The target is a putative archaeal zinc ribbon domain-containing protein: MEGNPCESCNRPMHSEKNHGGGFAGNPYCDFCTDGDGNLNSFEEIRKGMVDFAVSRDDIGTREAQEVANQHLRKMPAWRHLYEAE

The starting binder is a nanobody, numbered sequentially along its chain: QVQLAESGGGLVQPGGSLRLSCSASGGIDVFLEVGWYRQAPGKQRELVASIKLNGGVTTNYADSVKGRFTISRDNVEKRVYLEMNNLKPEDTAVYYCNAAHYNSEYWGQGTQVTVSS

Co-folded model of the target and the binder:
């Protein structure tokens, strides 16, 4: 029924093609992975989300970064990067 | 605030051609994937063609349209097109543009394509 959410961005994956590399066992979606199904860097994914927020919501980069961080800190793939040192 | 707009639908004879166009407020180029879906009366919406914009350009087609339909993007006009050739009555449907960026997804209102004698 509902697709499994991507563990990098929370995108619902409704079909095999939505999974990285076209492999249904991949917990990451095709947007978050390269052509072989390997997870892209945190910096690349975060930048993509920031740029989209700036473009869509007409907000400043700092505000867009905060929105992206609020989303990504909840993701299984990235929460470890937000933990205190 | 993202608005998608489709155009190019209409009535055409079997064997004819149409080109659908999709644009978005703020530019279609900000999305990672754009696709065309269609829905005939009483049927479920189905993927027709999609084009991925992350990294290299990758296209995907439903088996029923391979060799007849072509999806493409124009980076200057910031549009995505679906060129439909050798149209058949079974291609009759409302065609919807879909655009996605990670966990965000948007749909247009649809444009009617009718293939009839």
């Amino acid at each position: 029924m509902e697709g499994n959410p991507c563990e990098s961005c929370n995108r619902p994956m409704h079909s095999e093609k939505n999974h990285g590399g076209g492999f249904a066992g991949n917990p990451y979606c095709d947007f978050c992975t390269d052509g072989d199904g390997n997870l892209n860097s945190f910096e690349e994914i975060r930048k993509g989300m920031v740029d989209f927020a700036v473009s869509r919501d007409d907000i400043g980069t700092r505000e867009a970064q905060e929105v992206a961080n609020q989303h990504l800190r909840k993701m299984p793939a990235w929460r470890h990067l937000y933990e205190a040192e | 605030q993202v608005q998608l707009a489709e155009s190019g639908g209409g009535l055409v004879q079997p064997g004819g051609s149409l080109r659908l166009s999709c644009s978005a407020s703020g530019g279609i180029d900000v999305f990672l994937e754009v696709g065309w879906y269609r829905q005939a009366p009483g049927k479920q919406r189905e993927l027709v063609a999609s084009i991925k914009l992350n990294g290299g350009v990758t296209t995907n087609y439903a088996d029923s349209v391979k060799g007849r339909f072509t999806i493409s993007r124009d980076n200057v006009e910031k549009r995505v097109y679906l060129e439909m050739n050798n149209l058949k009555p079974e291609d009759t449907a409302v065609y919807y543009c879909n655009a996605a960026h990670y966990n965000s997804e948007y749909w247009g209102q649809g444009t009617q394509v009718t293939v009839s004698s």

The site is largely helical. Binder Y102, in CDR3, nestles among target C9, F31, C32, I45, G48 and M49, while CDR1 rests on target F31 and F52. Nearby lie the target's charged R11, K17, D30 and R56. All structures and binding outcomes here come from a prediction model, and none is measured. Substitutions always refer to the binder, and each design is compared with the best so far, the incumbent.

## Design 1

Is the N54M variant a tighter or a looser binder than the start? Looser, the model predicts. Neither side chain at this CDR2 position keeps steady contact with the target, and CDR3 even gains hydrogen bonds, so the contacts leave the decline unexplained.

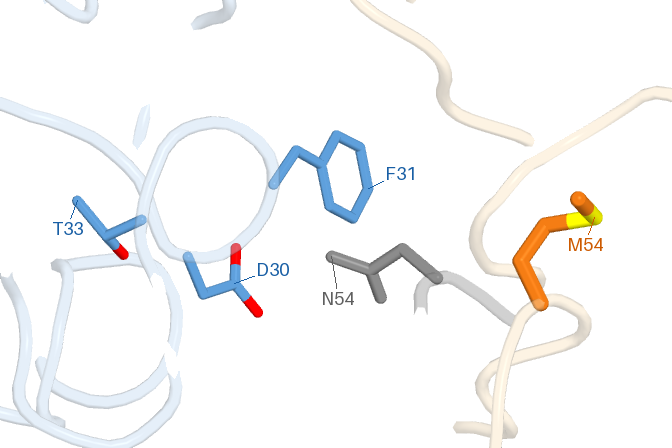
N54M near target D30, F31 and T33, with the old side chain gray, the new one orange and target residues blue. These views use one predicted model apiece and draw its polar contacts as dashes; the text follows the consensus of the predictions, so the two can differ.

## Design 2

What is your best estimate of how E33L+A100I affects binding? It weakens it greatly, by the computed estimate. Both positions still lie against target F31, but leucine in CDR1 cannot keep E33's salt bridge to target R11. That loss may matter, though the bulkier isoleucine in CDR3 could share the blame.

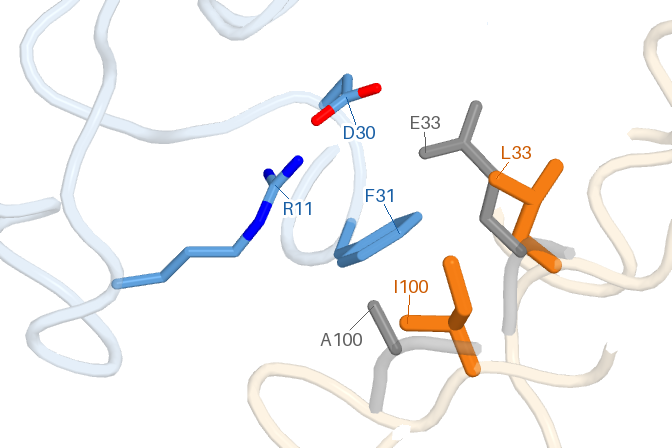
E33L+A100I beside target R11, D30 and F31.

## Design 3

Could F31G cost the binder some of its grip? Yes, the predicted grip loosens drastically, and no reliable pose emerges. The binder's F31, in CDR1, lies against target F52. Glycine removes that aromatic contact and probably makes the loop floppier too.

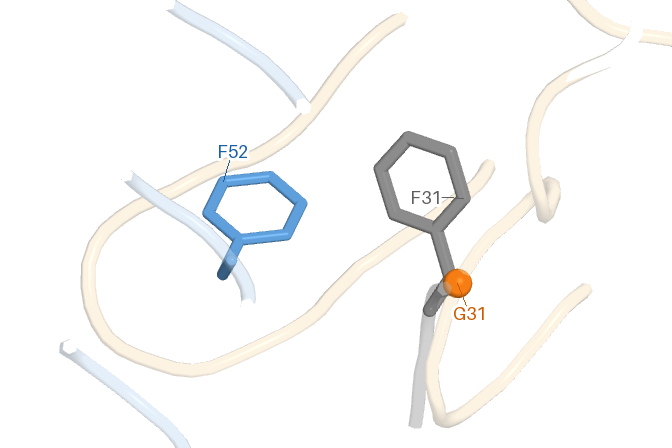
F31G laid onto the earlier design's pose, beside target F52.

## Design 4

If A100L+Y102W were the only difference from the incumbent, would binding stay the same? No, it is predicted to fall sharply, with no trustworthy placement of the binder. A100 touches target F31, and Y102 sits in the mostly hydrophobic pocket next door. Enlarging both may overcrowd the spot.

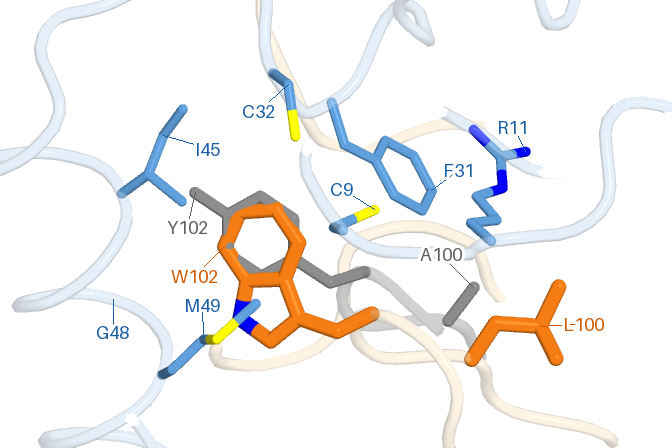
A100L+Y102W with target C9, R11, F31, C32, I45, G48 and M49.

## Design 5

Would V30P+S104L help or hurt the interaction? Neither, really, in the model. Proline in CDR1 keeps valine's contact with target F52 and adds R56, while leucine in CDR3 settles on F52, which serine only grazes. The backbone of binder residues 25 to 27 gains hydrogen bonds to R56, but binder V2 and Y106 let go of it, perhaps cancelling the benefit. The start remains the incumbent.

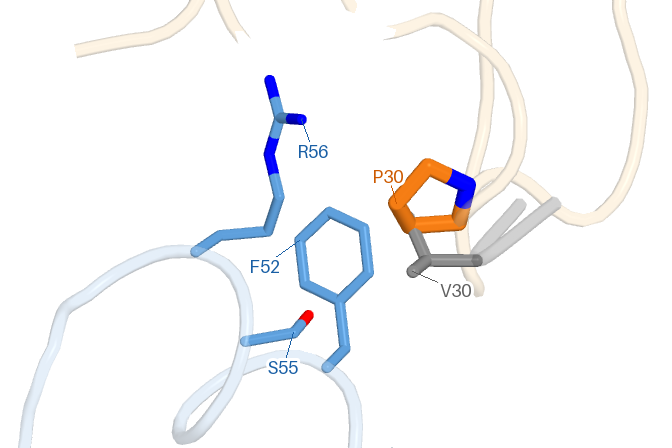
V30P beside target F52, S55 and R56.

## Design 6

Does V30I+S104R make a tighter or a looser binder? Tighter, by prediction, and both substitutions carry forward. Isoleucine extends the contact from target F52 to R56, and the same backbone hydrogen bonds appear. Arginine lies along F52 and forms a salt bridge with target D57. Design 5 makes similar contacts without that bridge, which suggests the charge pair contributes.

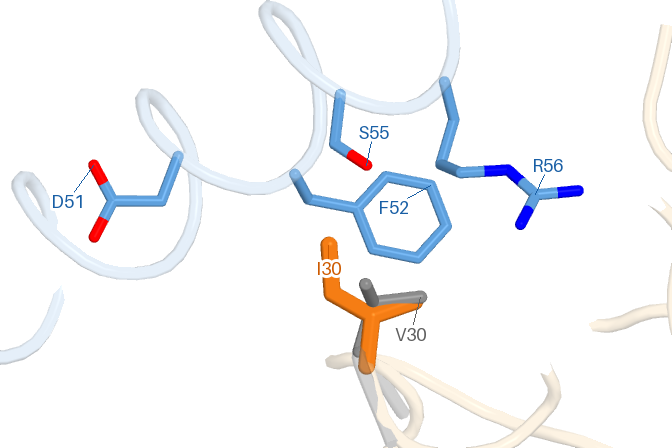
V30I beside target D51, F52, S55 and R56.

## Design 7

Would you expect G27W+R104W to strengthen, weaken or preserve binding? The estimate is that it weakens. W104 spreads over target M49, F52, R56 and V67 but gives up the D57 salt bridge. W27 only brushes the target, and the backbone hydrogen bonds from binder residues 25 to 27 to R56 vanish. The added hydrophobic contact apparently cannot repay these losses.

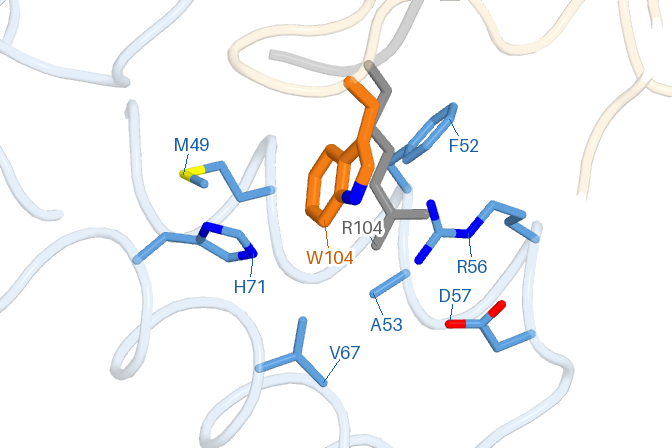
R104W among target M49, F52, R56, D57 and V67.

## Design 8

Might R104G loosen the binder's hold? Yes, severely, the model says. Glycine loses both target F52 and D57 and ends up faintly touching R11 and P12, while the backbone bonds to R56 also go. This single substitution suggests that arginine helps seat the binder against that helical face.

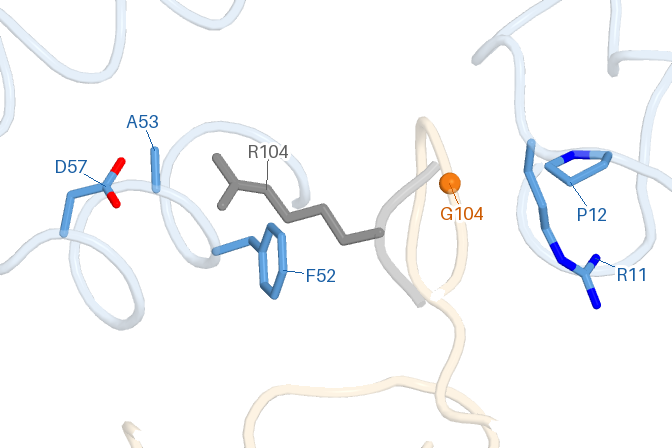
R104G with target R11, P12, F52 and D57.

## Design 9

With only N103H+Y106E changed, would binding remain the same? No, predicted binding increases, and this becomes the incumbent. In CDR3, histidine keeps asparagine's contact with target H71 and adds M49. Glutamate replaces a tyrosine that by now scarcely reaches F52, and pairs with the positive target R56. Either could drive the gain, which comes despite binder G26 and G27 losing their bonds to R56.

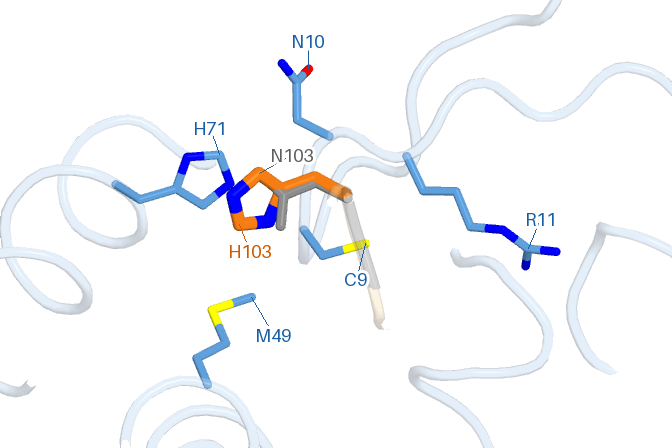
N103H beside target C9, N10, R11, M49 and H71.

## Design 10

Does I30N+H103N help or hurt? It hurts badly, according to the prediction. N30 trades contact with target R56 for a hydrogen bond to S55, and N103 bonds to C9 and H71, while binder H101 slips off target G48. The new hydrogen bonds may be poor payment for close packing, since polar groups must shed water to form them.

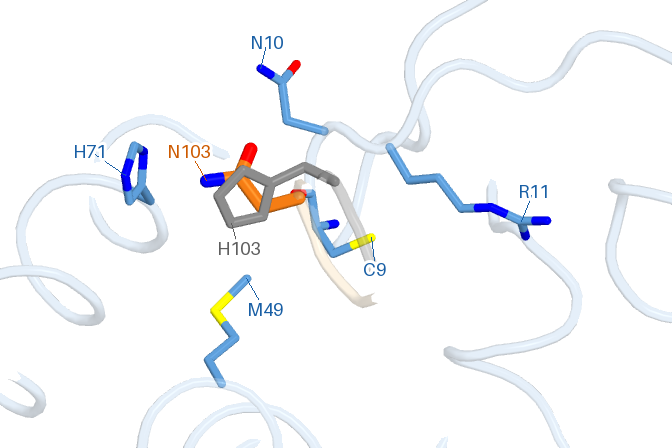
H103N beside target C9, N10, R11, M49 and H71.

## Design 11

Relative to the incumbent, does H103N+R104L bind more tightly or more loosely? Far more loosely, as modelled. Leucine keeps target F52 but cannot pair with D57, and asparagine exchanges M49 for N10. Binder H101 again leaves G48. Both designs that restore N103 do poorly, hinting that histidine matters, though neither isolates it.

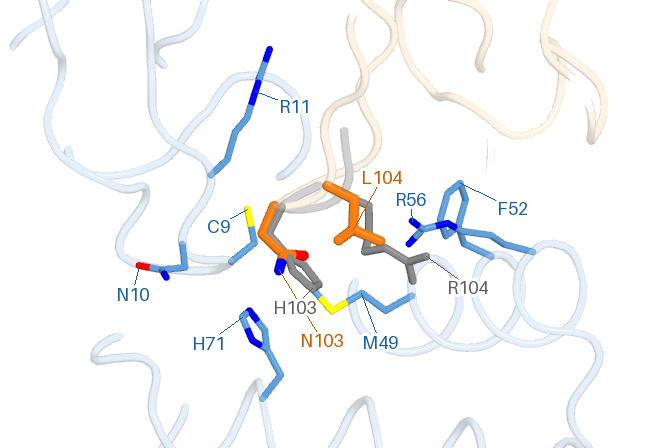
H103N+R104L with target N10, M49, F52, R56 and H71.

## Design 12

What would you estimate K52N+Y102V does to binding? It weakens it greatly, by this estimate. In CDR2, lysine's salt bridge to target D30 becomes a hydrogen bond. Valine keeps target C9, F31 and M49 but no longer reaches C32, I45 or G48, and binder E106 loses R56. An underfilled pocket and lost charge pairs are both plausible causes.

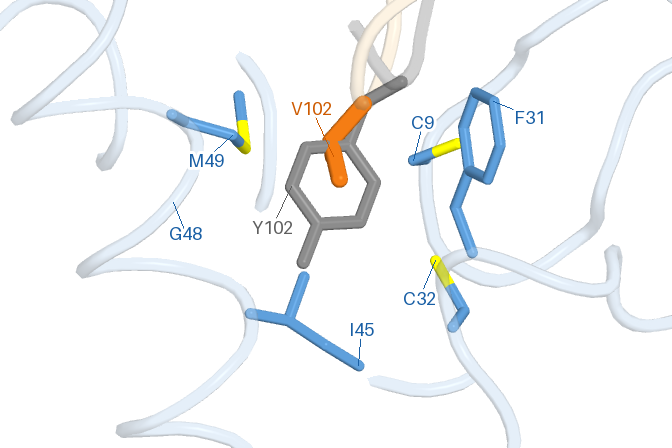
Y102V among target C9, F31, C32, I45, G48 and M49.

## Design 13

Could R104Y+E106Y cost some grip? Yes, the computed grip loosens. Both tyrosines hydrogen-bond to target R56, and Y104 still covers F52, but the salt bridges to D57 and R56 are gone. These neighbouring opposite charges seem to prefer charged partners.

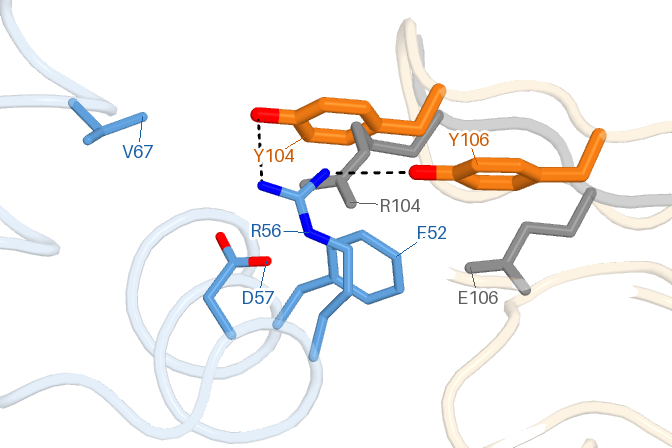
R104Y+E106Y beside target F52, R56, D57 and V67.

## Design 14

If the incumbent differed only by I30V+F31D, would binding hold steady? No, it is expected to decrease. Valine keeps target F52 but loses R56, and aspartate abandons F52 for a salt bridge with R56. Together with design 3, this suggests that the ring at binder position 31 is worth more than another charge pair.

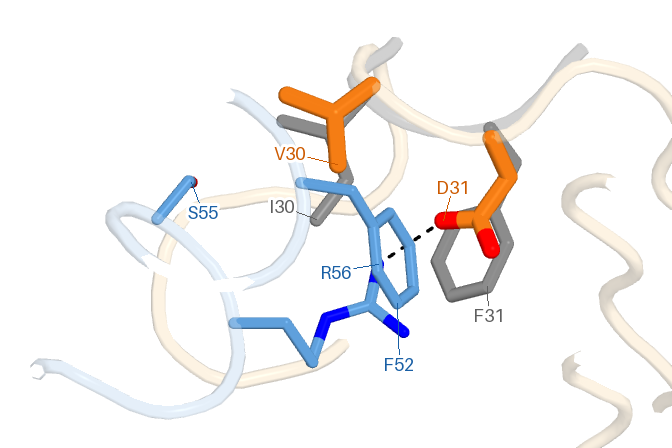
I30V+F31D beside target F52, S55 and R56.

## Design 15

Is A100E a help or a hindrance? A help, the model predicts, and it joins the incumbent. Glutamate keeps alanine's contact with target F31 and adds a salt bridge to R11, the likely source of the gain. So this position has room for a longer side chain, at least a flexible one that reaches a complementary charge.

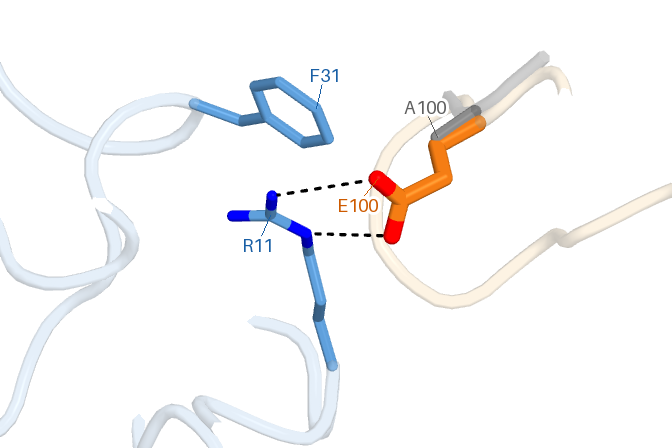
A100E beside target R11 and F31.

## Design 16

Is the L32I variant tighter or looser? Neither, as predicted affinity roughly matches the incumbent's. In CDR1, both isomers rest on target F31, which seems to accept either shape. The incumbent keeps its leucine.

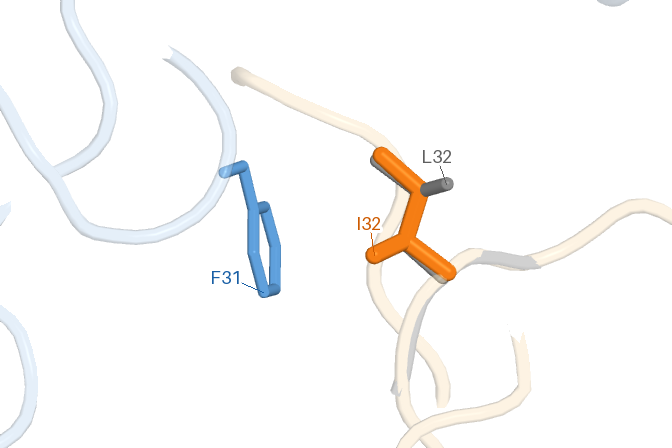
L32I beside target F31.

## Design 17

By your estimate, does E100L+R104S strengthen, weaken or preserve binding? It weakens it sharply, by the model's estimate. Contacts with target F31 and F52 survive, but the salt bridges to R11 and D57 disappear, as do binder S25's hydrogen bonds to R56. Packing alone appears insufficient at this pair of positions.

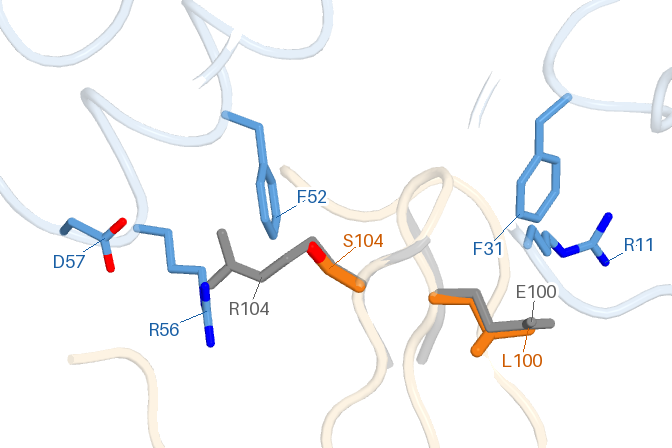
E100L+R104S with target R11, F31, F52, R56 and D57.

## Design 18

Could L32V+R104K weaken the hold on the target? Yes, the predicted hold weakens drastically, leaving no dependable pose. Valine may fall short of target F31, and lysine, though positive, lacks arginine's flat, multi-pronged tip for F52 and D57. Without a pose, these remain guesses about two seemingly mild substitutions.

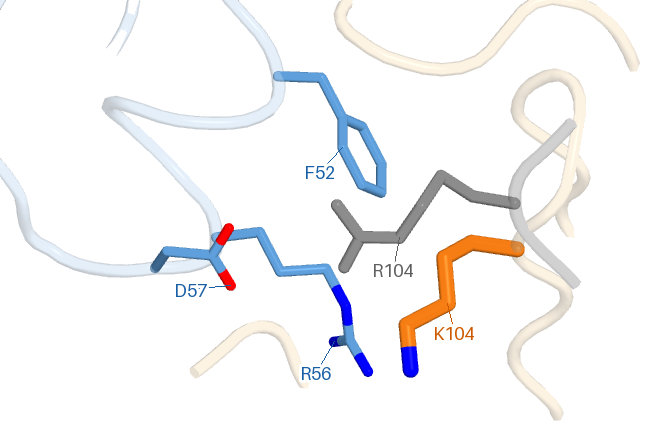
R104K with target F52, R56 and D57.

## Design 19

Would binding be unchanged with just E33Q+H101G? No, it is predicted to drop steeply, and the model cannot place the binder with confidence. Glutamine removes the charge that pairs with target R11 and K17, while glycine removes the CDR3 ring lying on G48 and F52. Either loss could be responsible.

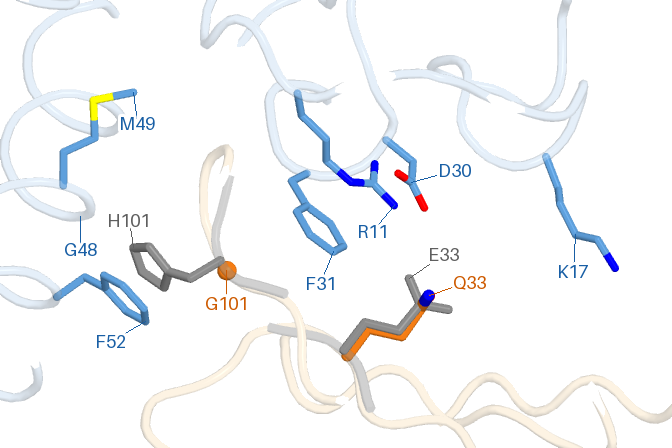
E33Q+H101G with target R11, K17, D30, F31, G48 and F52.

## What this target wants

The best design overall is design 15, carrying V30I+A100E+N103H+S104R+Y106E. It has a confidently modelled interface and is predicted to bind far better than the start: QVQLAESGGGLVQPGGSLRLSCSASGGIDIFLEVGWYRQAPGKQRELVASIKLNGGVTTNYADSVKGRFTISRDNVEKRVYLEMNNLKPEDTAVYYCNAEHYHREEWGQGTQVTVSS

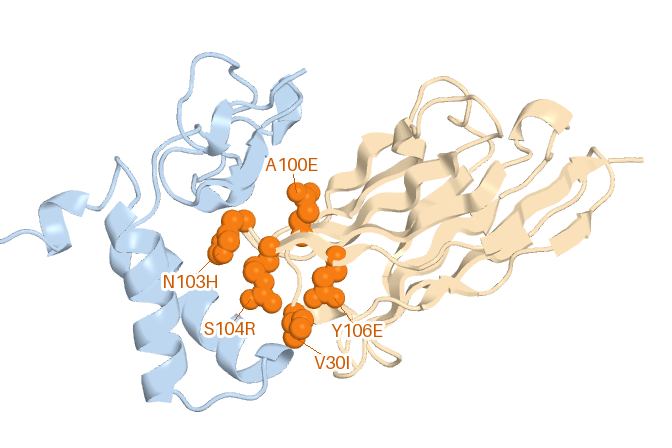
The whole final complex, with the target pale blue, the binder pale orange and side chains that differ from the start as orange spheres.

The predictions favor a well-fitted hydrophobic centre. Binder Y102 fills the pocket between target F31 and M49, with H103 nearby on M49 and H71. Binder I30, F31 and H101 cover target F52, and leucine or isoleucine at position 32 covers target F31.

Around that centre they favor matched charges: binder E33 for target R11 and K17, E100 for R11, K52 for D30, R104 for D57 and E106 for R56. Single substitutions support binder F31, E100 and R104 most directly, while the other key positions are judged from paired changes.

The predictions argue against glycine in place of a contacting side chain, against neutralizing those charges and, more tentatively, against resizing Y102. Extra hydrophobic bulk or hydrogen bonds do not make up for lost salt bridges in these designs, and a new salt bridge does not make up for lost packing on F52.